Shaping a minibinder against a clostridial HPt domain

The surface this binder covers is mostly helical, with a patch of phenylalanine, leucine and valine side chains bordered by asparagines and charged residues. It belongs to an HPt domain-containing protein from Clostridia, and the sequence shown may be one domain of that protein. The binder has 66 residues and meets the target with two helices. All structures and binding outcomes here come from computation, and none has been measured.

Target sequence: MEEQEMNEALRKKLLGAGVDLDSALERFMGNEGLYLRFAGRFLEDRNYEELLKAMEKGDTKAAFAAAHTLKGVSGNLSFNCLYGRVAAVVEPLRCGDLEAARKLLPELSGAFEEIRAVLEELKI

Starting binder: NPPTPEERAERQRKITAQLKAIAKLINRLMRMLREAIRRGDKRRARKLRRLIEKAKRLLFIKLHNS

The two are predicted to dock like this:
């Protein structure tokens, strides 16, 4: 059971991917290893993939459910950039405006891929 | 039917407080586990490992279902 500590290179990458580390460590009571463990488990979260599938199928209710959950998780992990992009998509989905949500999806996907790339380095 | 801004802020404060409380508990349990291991108290170490895993599962739930 190994806990990874946050070195300066990793800290810089997380900040570059839009993580609010001050907020993250406040919520995790200064436990960097615990934060990194739970942030890394975000790679197992299926809500992004479910959102993409629902948007492709035109299933607005499923898209809203996935986006709403993804918003909550990203906010709780202090993925601030991703959180903002997901929040922007949630609103048109709540109102049933799938086309407006689709227009915002590329920015969400960009933020997601940035954080995913950093988190995959934790596994190495 | 959507929550007001005040209701959203209150919910977020509750979630943040719960996350902090669970993390604080995990930190304390980890310190106690290290002490039990250092003393060779295998029964206590085993019990503490189980409590830590339960607390981690609760933290996971709060992170993903809030």
């Amino acid at each position: 059971m190994e806990e990874q500590e946050m070195n300066e290179a990793l800290r810089k990458k997380l900040l570059g991917a839009g993580v609010d580390l001050d907020s993250a460590l406040e919520r995790f009571m200064g436990n960097e290893g615990l934060y990194l463990r739970f942030a890394g488990r975000f790679l197992e979260d299926r809500n992004y993939e479910e959102l993409l599938k629902a948007m492709e199928k035109g299933d607005t209710k499923a898209a809203f459910a996935a986006a709403h959950t993804l918003k909550g998780v990203s906010g709780n992990l202090s993925f601030n950039c991703l959180y903002g992009r997901v929040a922007a998509v949630v609103e048109p989905l709540r109102c049933g405006d799938l086309e407006a949500a689709r227009k915002l999806l590329p920015e969400l996907s960009g933020a997601f891929e940035e954080i995913r790339a950093v988190l995959e380095e934790l596994k190495i | 039917n959507p929550p007001t801004p005040e209701e959203r802020a209150e919910r977020q404060r509750k979630i943040t407080a719960q996350l902090k409380a669970i993390a604080k508990l995990i930190n304390r349990l980890m310190r106690m586990l290290r002490e039990a291991i250092r003393r060779g108290d295998k029964r206590r170490a085993r019990k503490l490992r189980r409590l830590i895993e339960k607390a981690k599962r609760l933290l996971f739930i709060k992170l993903h279902n809030s």

Each trial edits the working design, the best binder so far, and is compared with it.

1. What does M30Q do in the binder's first helix? Result: Predicted affinity increases. Methionine only grazes target E3 and N31, whereas glutamine hydrogen-bonds to N31 and rests against target M1. Binder L19 also gains contact with target R27. An amide probably suits this polar loop because it can pair with the asparagine. M30Q joins the working design.

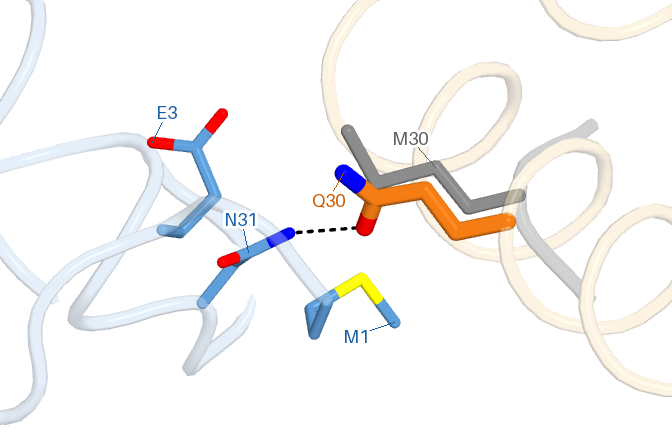
M30Q beside target M1, E3 and N31, with the old side chain gray, the new one orange and target residues blue. Only one of the repeated predictions is pictured each time, with dashes for its possible hydrogen bonds; the text goes by what most predictions agree on, which may be fewer bonds.

2. How does F60Y fare in the second helix? Result: Predicted affinity is about the same. Either ring lies against target F38 and R41, and the added hydroxyl finds no new partner, suggesting that the shared ring does the work. The working design keeps F60.

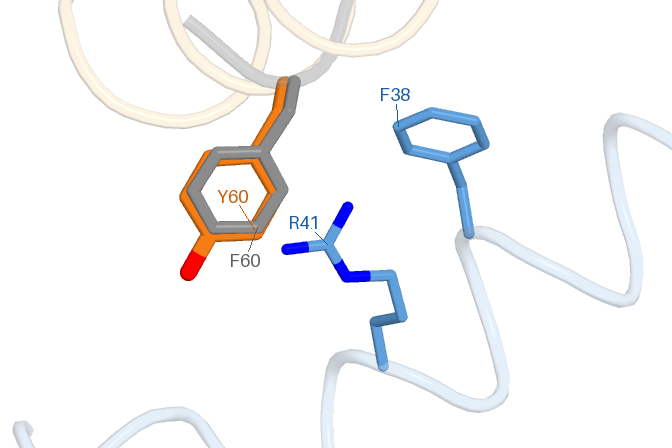
F60Y with target F38 and R41.

3. What follows from L63F, near the end of the second helix? Result: Predicted affinity decreases sharply. Like leucine, phenylalanine touches target F28, F38, N76 and L77 and keeps a backbone hydrogen bond to N76. Elsewhere, however, binder L19, K56 and H64 lose contact with target N76, F38 and V73, respectively. The larger ring may prop the surfaces apart. L63 stays.

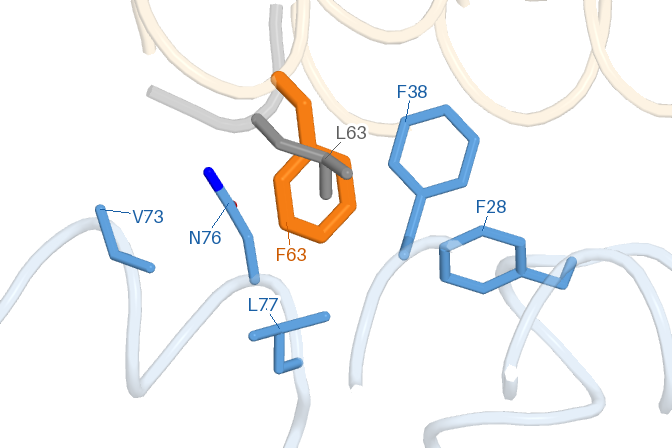
L63F among target F28, F38, V73, N76 and L77.

4. What happens with Q30F in the first helix? Result: There is a large decrease in predicted affinity. The ring still reaches target M1 but cannot hydrogen-bond to target N31, and binder L19 loses contact with target R27. Nonpolar bulk appears to be a poor substitute for the polar pairing, so Q30 remains.

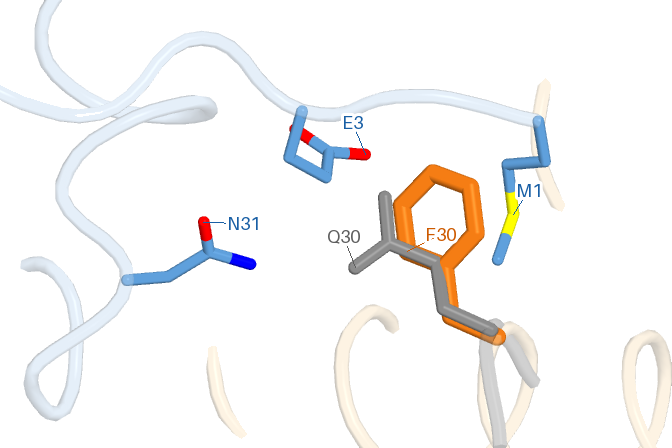
Q30F near target M1, E3 and N31.

5. How does the design respond to L19N in the first helix? Result: Predicted affinity decreases greatly. Leucine lies against target R27 and N76, while asparagine makes no lasting target contact. Binder L59 also parts from target L34, and binder L63 from target L77. A hydrophobic side chain here seems to help seat both helices. The edit is dropped.

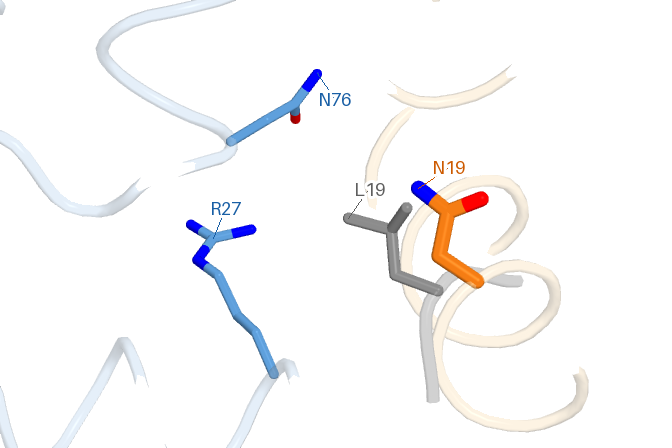
L19N with target R27 and N76.

6. What is the effect of A23R in the first helix? Result: Predicted affinity decreases steeply. Alanine's methyl group sits against target F28 and M29. With arginine, the binder cannot be placed reliably, so there are no new contacts to interpret. The likely difficulty is too little room for a long, charged side chain. A23 is retained.

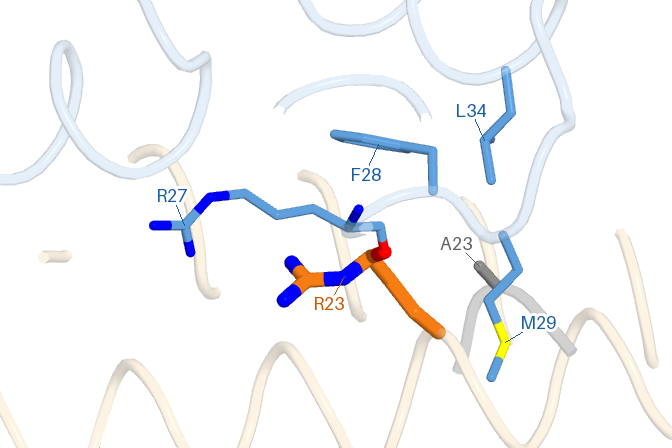
A23R with target R27, F28, M29 and L34.

7. What does Q30H change? Result: It brings a large decrease in predicted affinity. Histidine holds no steady contact, giving up glutamine's touch on target M1 and hydrogen bond to target N31. New hydrogen bonds from binder Q12 and T16 to target R27 do not compensate. Polarity alone seems insufficient here, and glutamine's reach and flexibility probably matter too. Q30 stays.

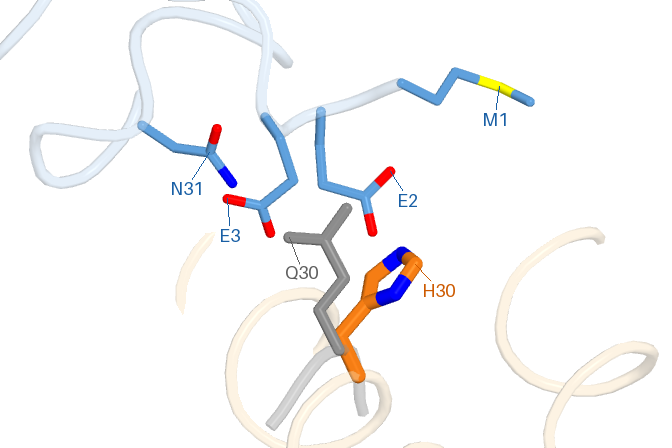
Q30H near target M1, E2, E3 and N31.

8. How does K56E fare in the second helix? Result: Predicted affinity increases. Lysine forms a salt bridge with target E3 but also sits near the positive charge of target R37. Glutamate forms a salt bridge with R37 instead and still lies against target L34 and F38. Turning that repulsion into attraction plausibly outweighs the lost E3 pairing. K56E is carried forward alongside M30Q.

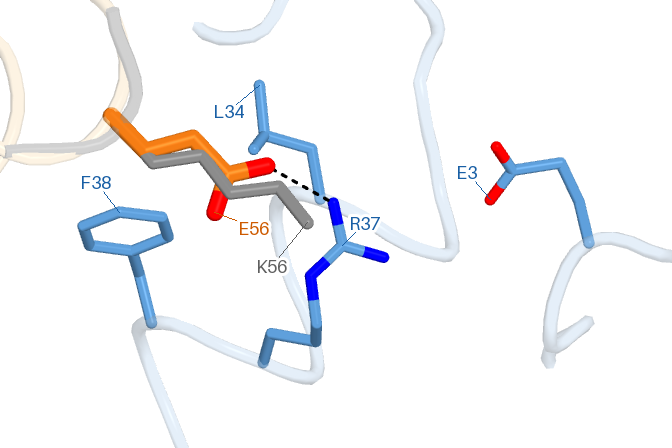
K56E with target E3, L34, R37 and F38.

9. What comes of A23Q? Result: Predicted affinity decreases sharply. Alanine's fit against target F28 and M29 gives way to a complex whose arrangement is uncertain. Since neutral glutamine shares arginine's outcome, size is a likelier cause than charge. The working design keeps A23.

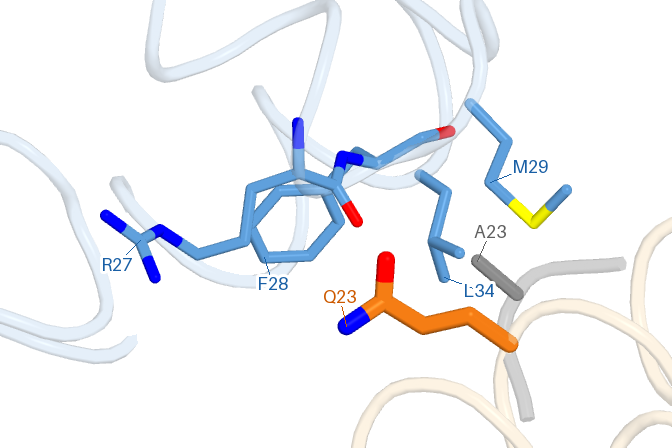
A23Q with target R27, F28, M29 and L34.

10. What does S66N do at the binder's tail? Result: Predicted affinity is essentially unchanged. Serine touches target G72 and hydrogen-bonds to target N76. Asparagine still touches G72 but bonds to its backbone instead, which looks like an even exchange. S66 remains.

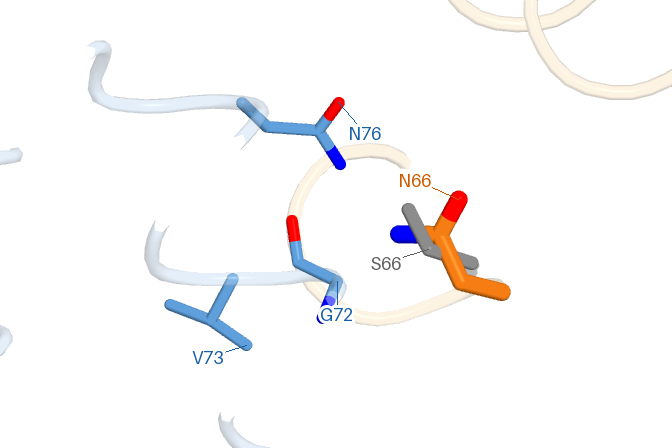
S66N beside target G72, V73 and N76.

11. How does the design respond to I26F in the first helix? Result: A large decrease in predicted affinity follows. Both side chains meet target L34, but binder Q12 loses its hydrogen bond to target N76, binder L19 leaves target R27, and binder E56 leaves L34. Binder T16 gains a hydrogen bond to R27, and E56 now touches target M1. The ring may unsettle the surrounding fit. I26 stays.

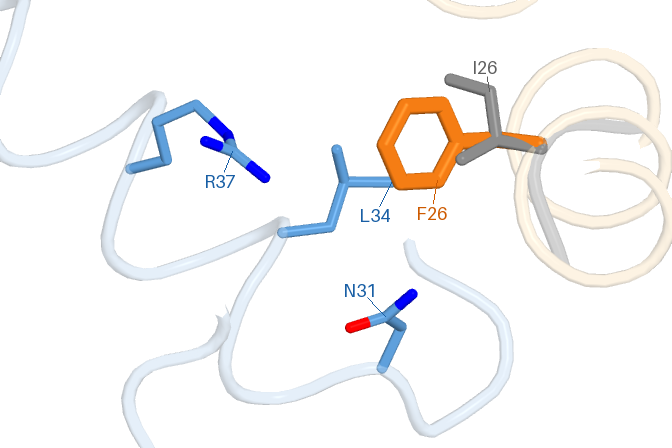
I26F with target N31, L34 and R37.

12. What happens with L59F in the second helix? Result: Predicted affinity holds about level. Phenylalanine keeps leucine's contacts with target L34 and F38 and also reaches target F28, but binder L63 loses its own contact with F28. The gain and loss may cancel. The working design retains L59.

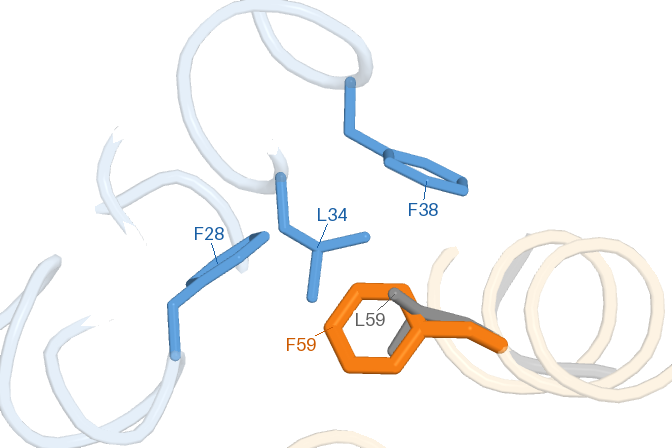
L59F among target F28, L34 and F38.

13. What is the effect of L19I? Result: Predicted affinity increases. Isoleucine meets target R27 and N76 just as leucine does, while binder S66 gains a hydrogen bond to target H68. The local contacts do not explain the gain, though the different branching may seat the binder more favorably. L19I enters the working design.

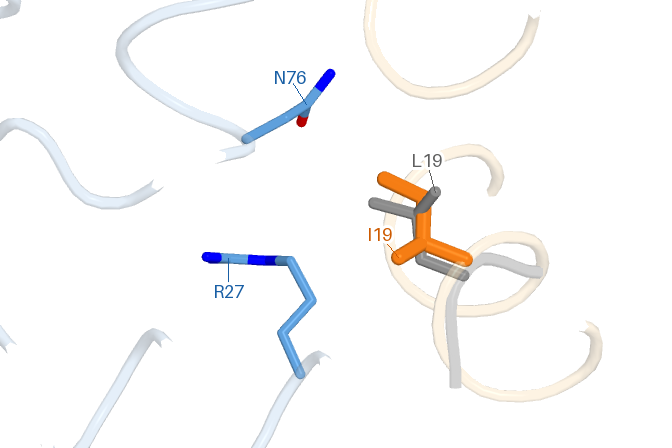
L19I with target R27 and N76.

14. What follows from E56W? Result: Predicted affinity decreases greatly. Tryptophan lies against target R37, F38 and R41, giving up glutamate's salt bridge to R37 and contact with target L34. Binder L63 leaves target L77, and binder H64 and S66 lose their hydrogen bonds to target D45 and H68. Binder E53 takes over the R37 pairing and binder I19 reaches target F28, but these gains apparently cannot offset the disruption. E56 stays.

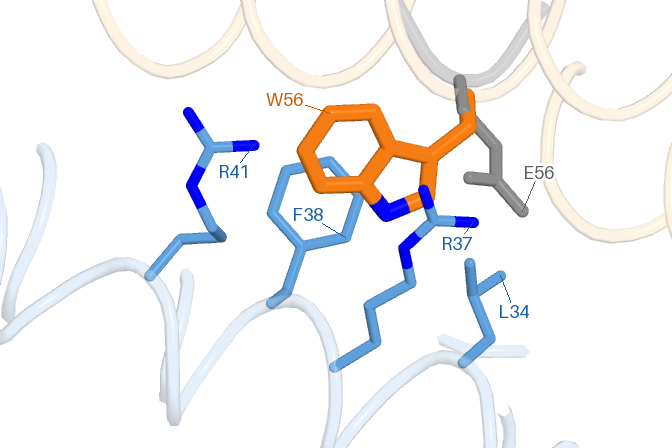
E56W with target L34, R37, F38 and R41.

15. How does E56F fare? Result: Predicted affinity decreases. Phenylalanine keeps the contacts with target L34 and F38 and touches target R37, but cannot form a salt bridge. The hydrogen bonds from binder H64 and S66 to target D45 and H68 also disappear. Retaining L34 may explain why the cost is smaller than with tryptophan. The edit is set aside.

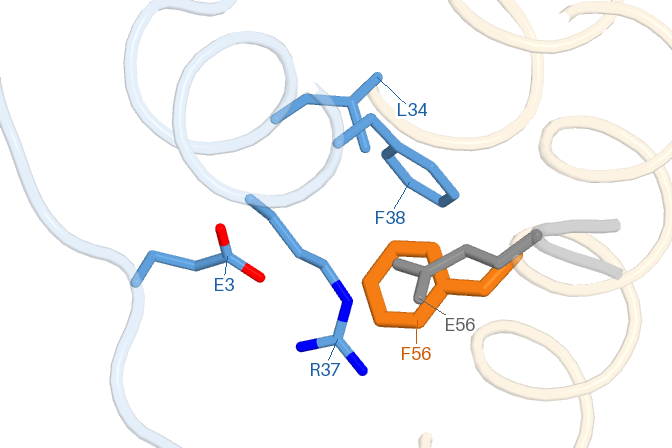
E56F with target E3, L34, R37 and F38.

16. What does E56L do? Result: The decrease in predicted affinity is large. Leucine meets target F28 and F38, losing both the contact with target L34 and the salt bridge to target R37. Binder S66 again loses its bond to target H68. Taken together, the variants suggest that this position benefits more from negative charge than from hydrophobic surface. E56 is kept.

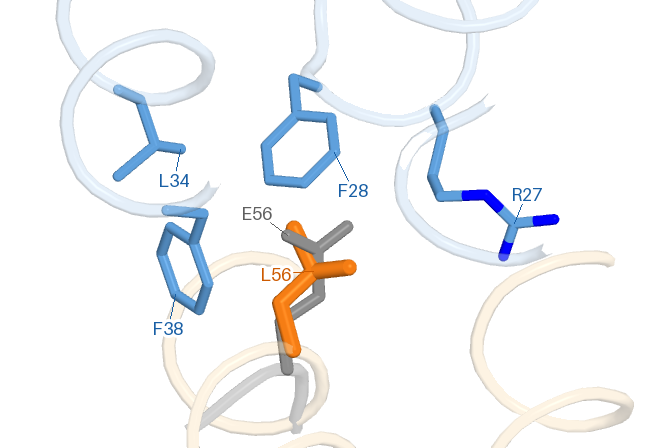
E56L with target R27, F28, L34 and F38, the old binder superimposed on the new pose.

17. What comes of L63Y? Result: Predicted affinity decreases steeply. Tyrosine still touches target F38, N76 and L77, but loses target F28 and the backbone hydrogen bond to N76. Binder H64 loses its bond to target D45, binder S66 switches from target H68 to N76, and binder I19 picks up F28. As with phenylalanine, the ring seems too bulky for a site that accommodates leucine. L63 remains.

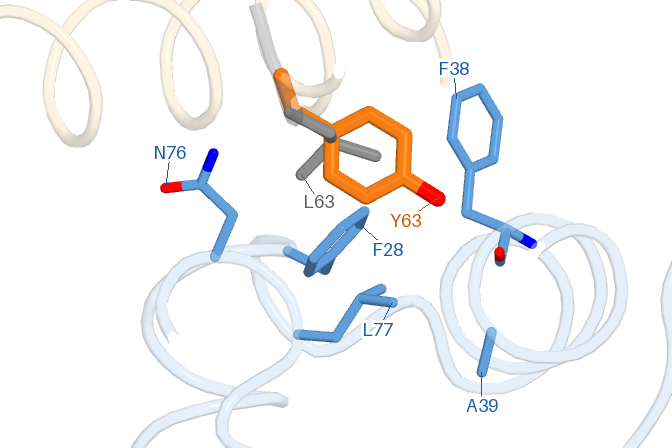
L63Y among target F28, F38, A39, N76 and L77.

The best design of the series carries L19I+M30Q+K56E. Its predicted affinity is far higher than that of the starting binder, and its interface is modelled with confidence.

Final binder: NPPTPEERAERQRKITAQIKAIAKLINRLQRMLREAIRRGDKRRARKLRRLIEKAERLLFIKLHNS

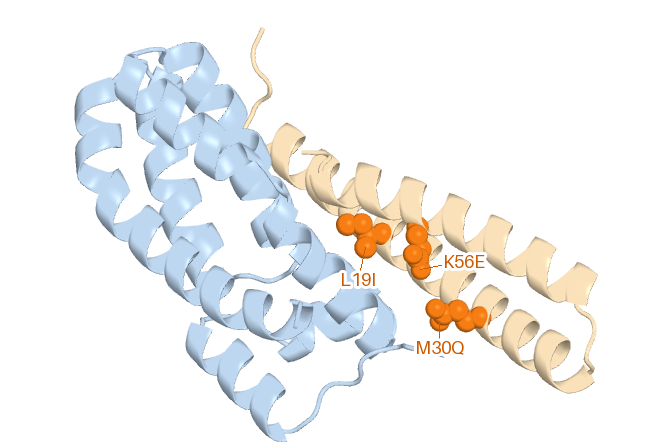
The whole final complex, with the target pale blue, the binder pale orange and the side chains that differ from the start as orange spheres.

What does this target want from a binder? At the hydrophobic center, the predictions favor aliphatic side chains of modest size. Binder L63 fits among target F28, F38, N76 and L77, binder I26 and L59 cover target L34, and binder A23 stays small against target F28 and M29. At binder position 19, facing target R27 and N76, isoleucine is preferred to leucine. Rings are accepted at binder positions 59 and 60, both against target F38, although neither L59F nor F60Y offers a predicted advantage.

Around that center, the predictions favor matched polar partners: glutamine at binder position 30 for target N31, and glutamate at binder position 56 for target R37. The final model also pairs binder K20 with target E26, binder N27 with target M29 and N31, and binder H64 with target D45, though no trial edits these positions. At the binder's tail, serine and asparagine serve about equally at position 66.

The binder edits to avoid, by these predictions, are long side chains at 23, aromatic rings at 26 or 63, asparagine at 19, replacements at 30 that give up the hydrogen bond, and positive or hydrophobic side chains at 56.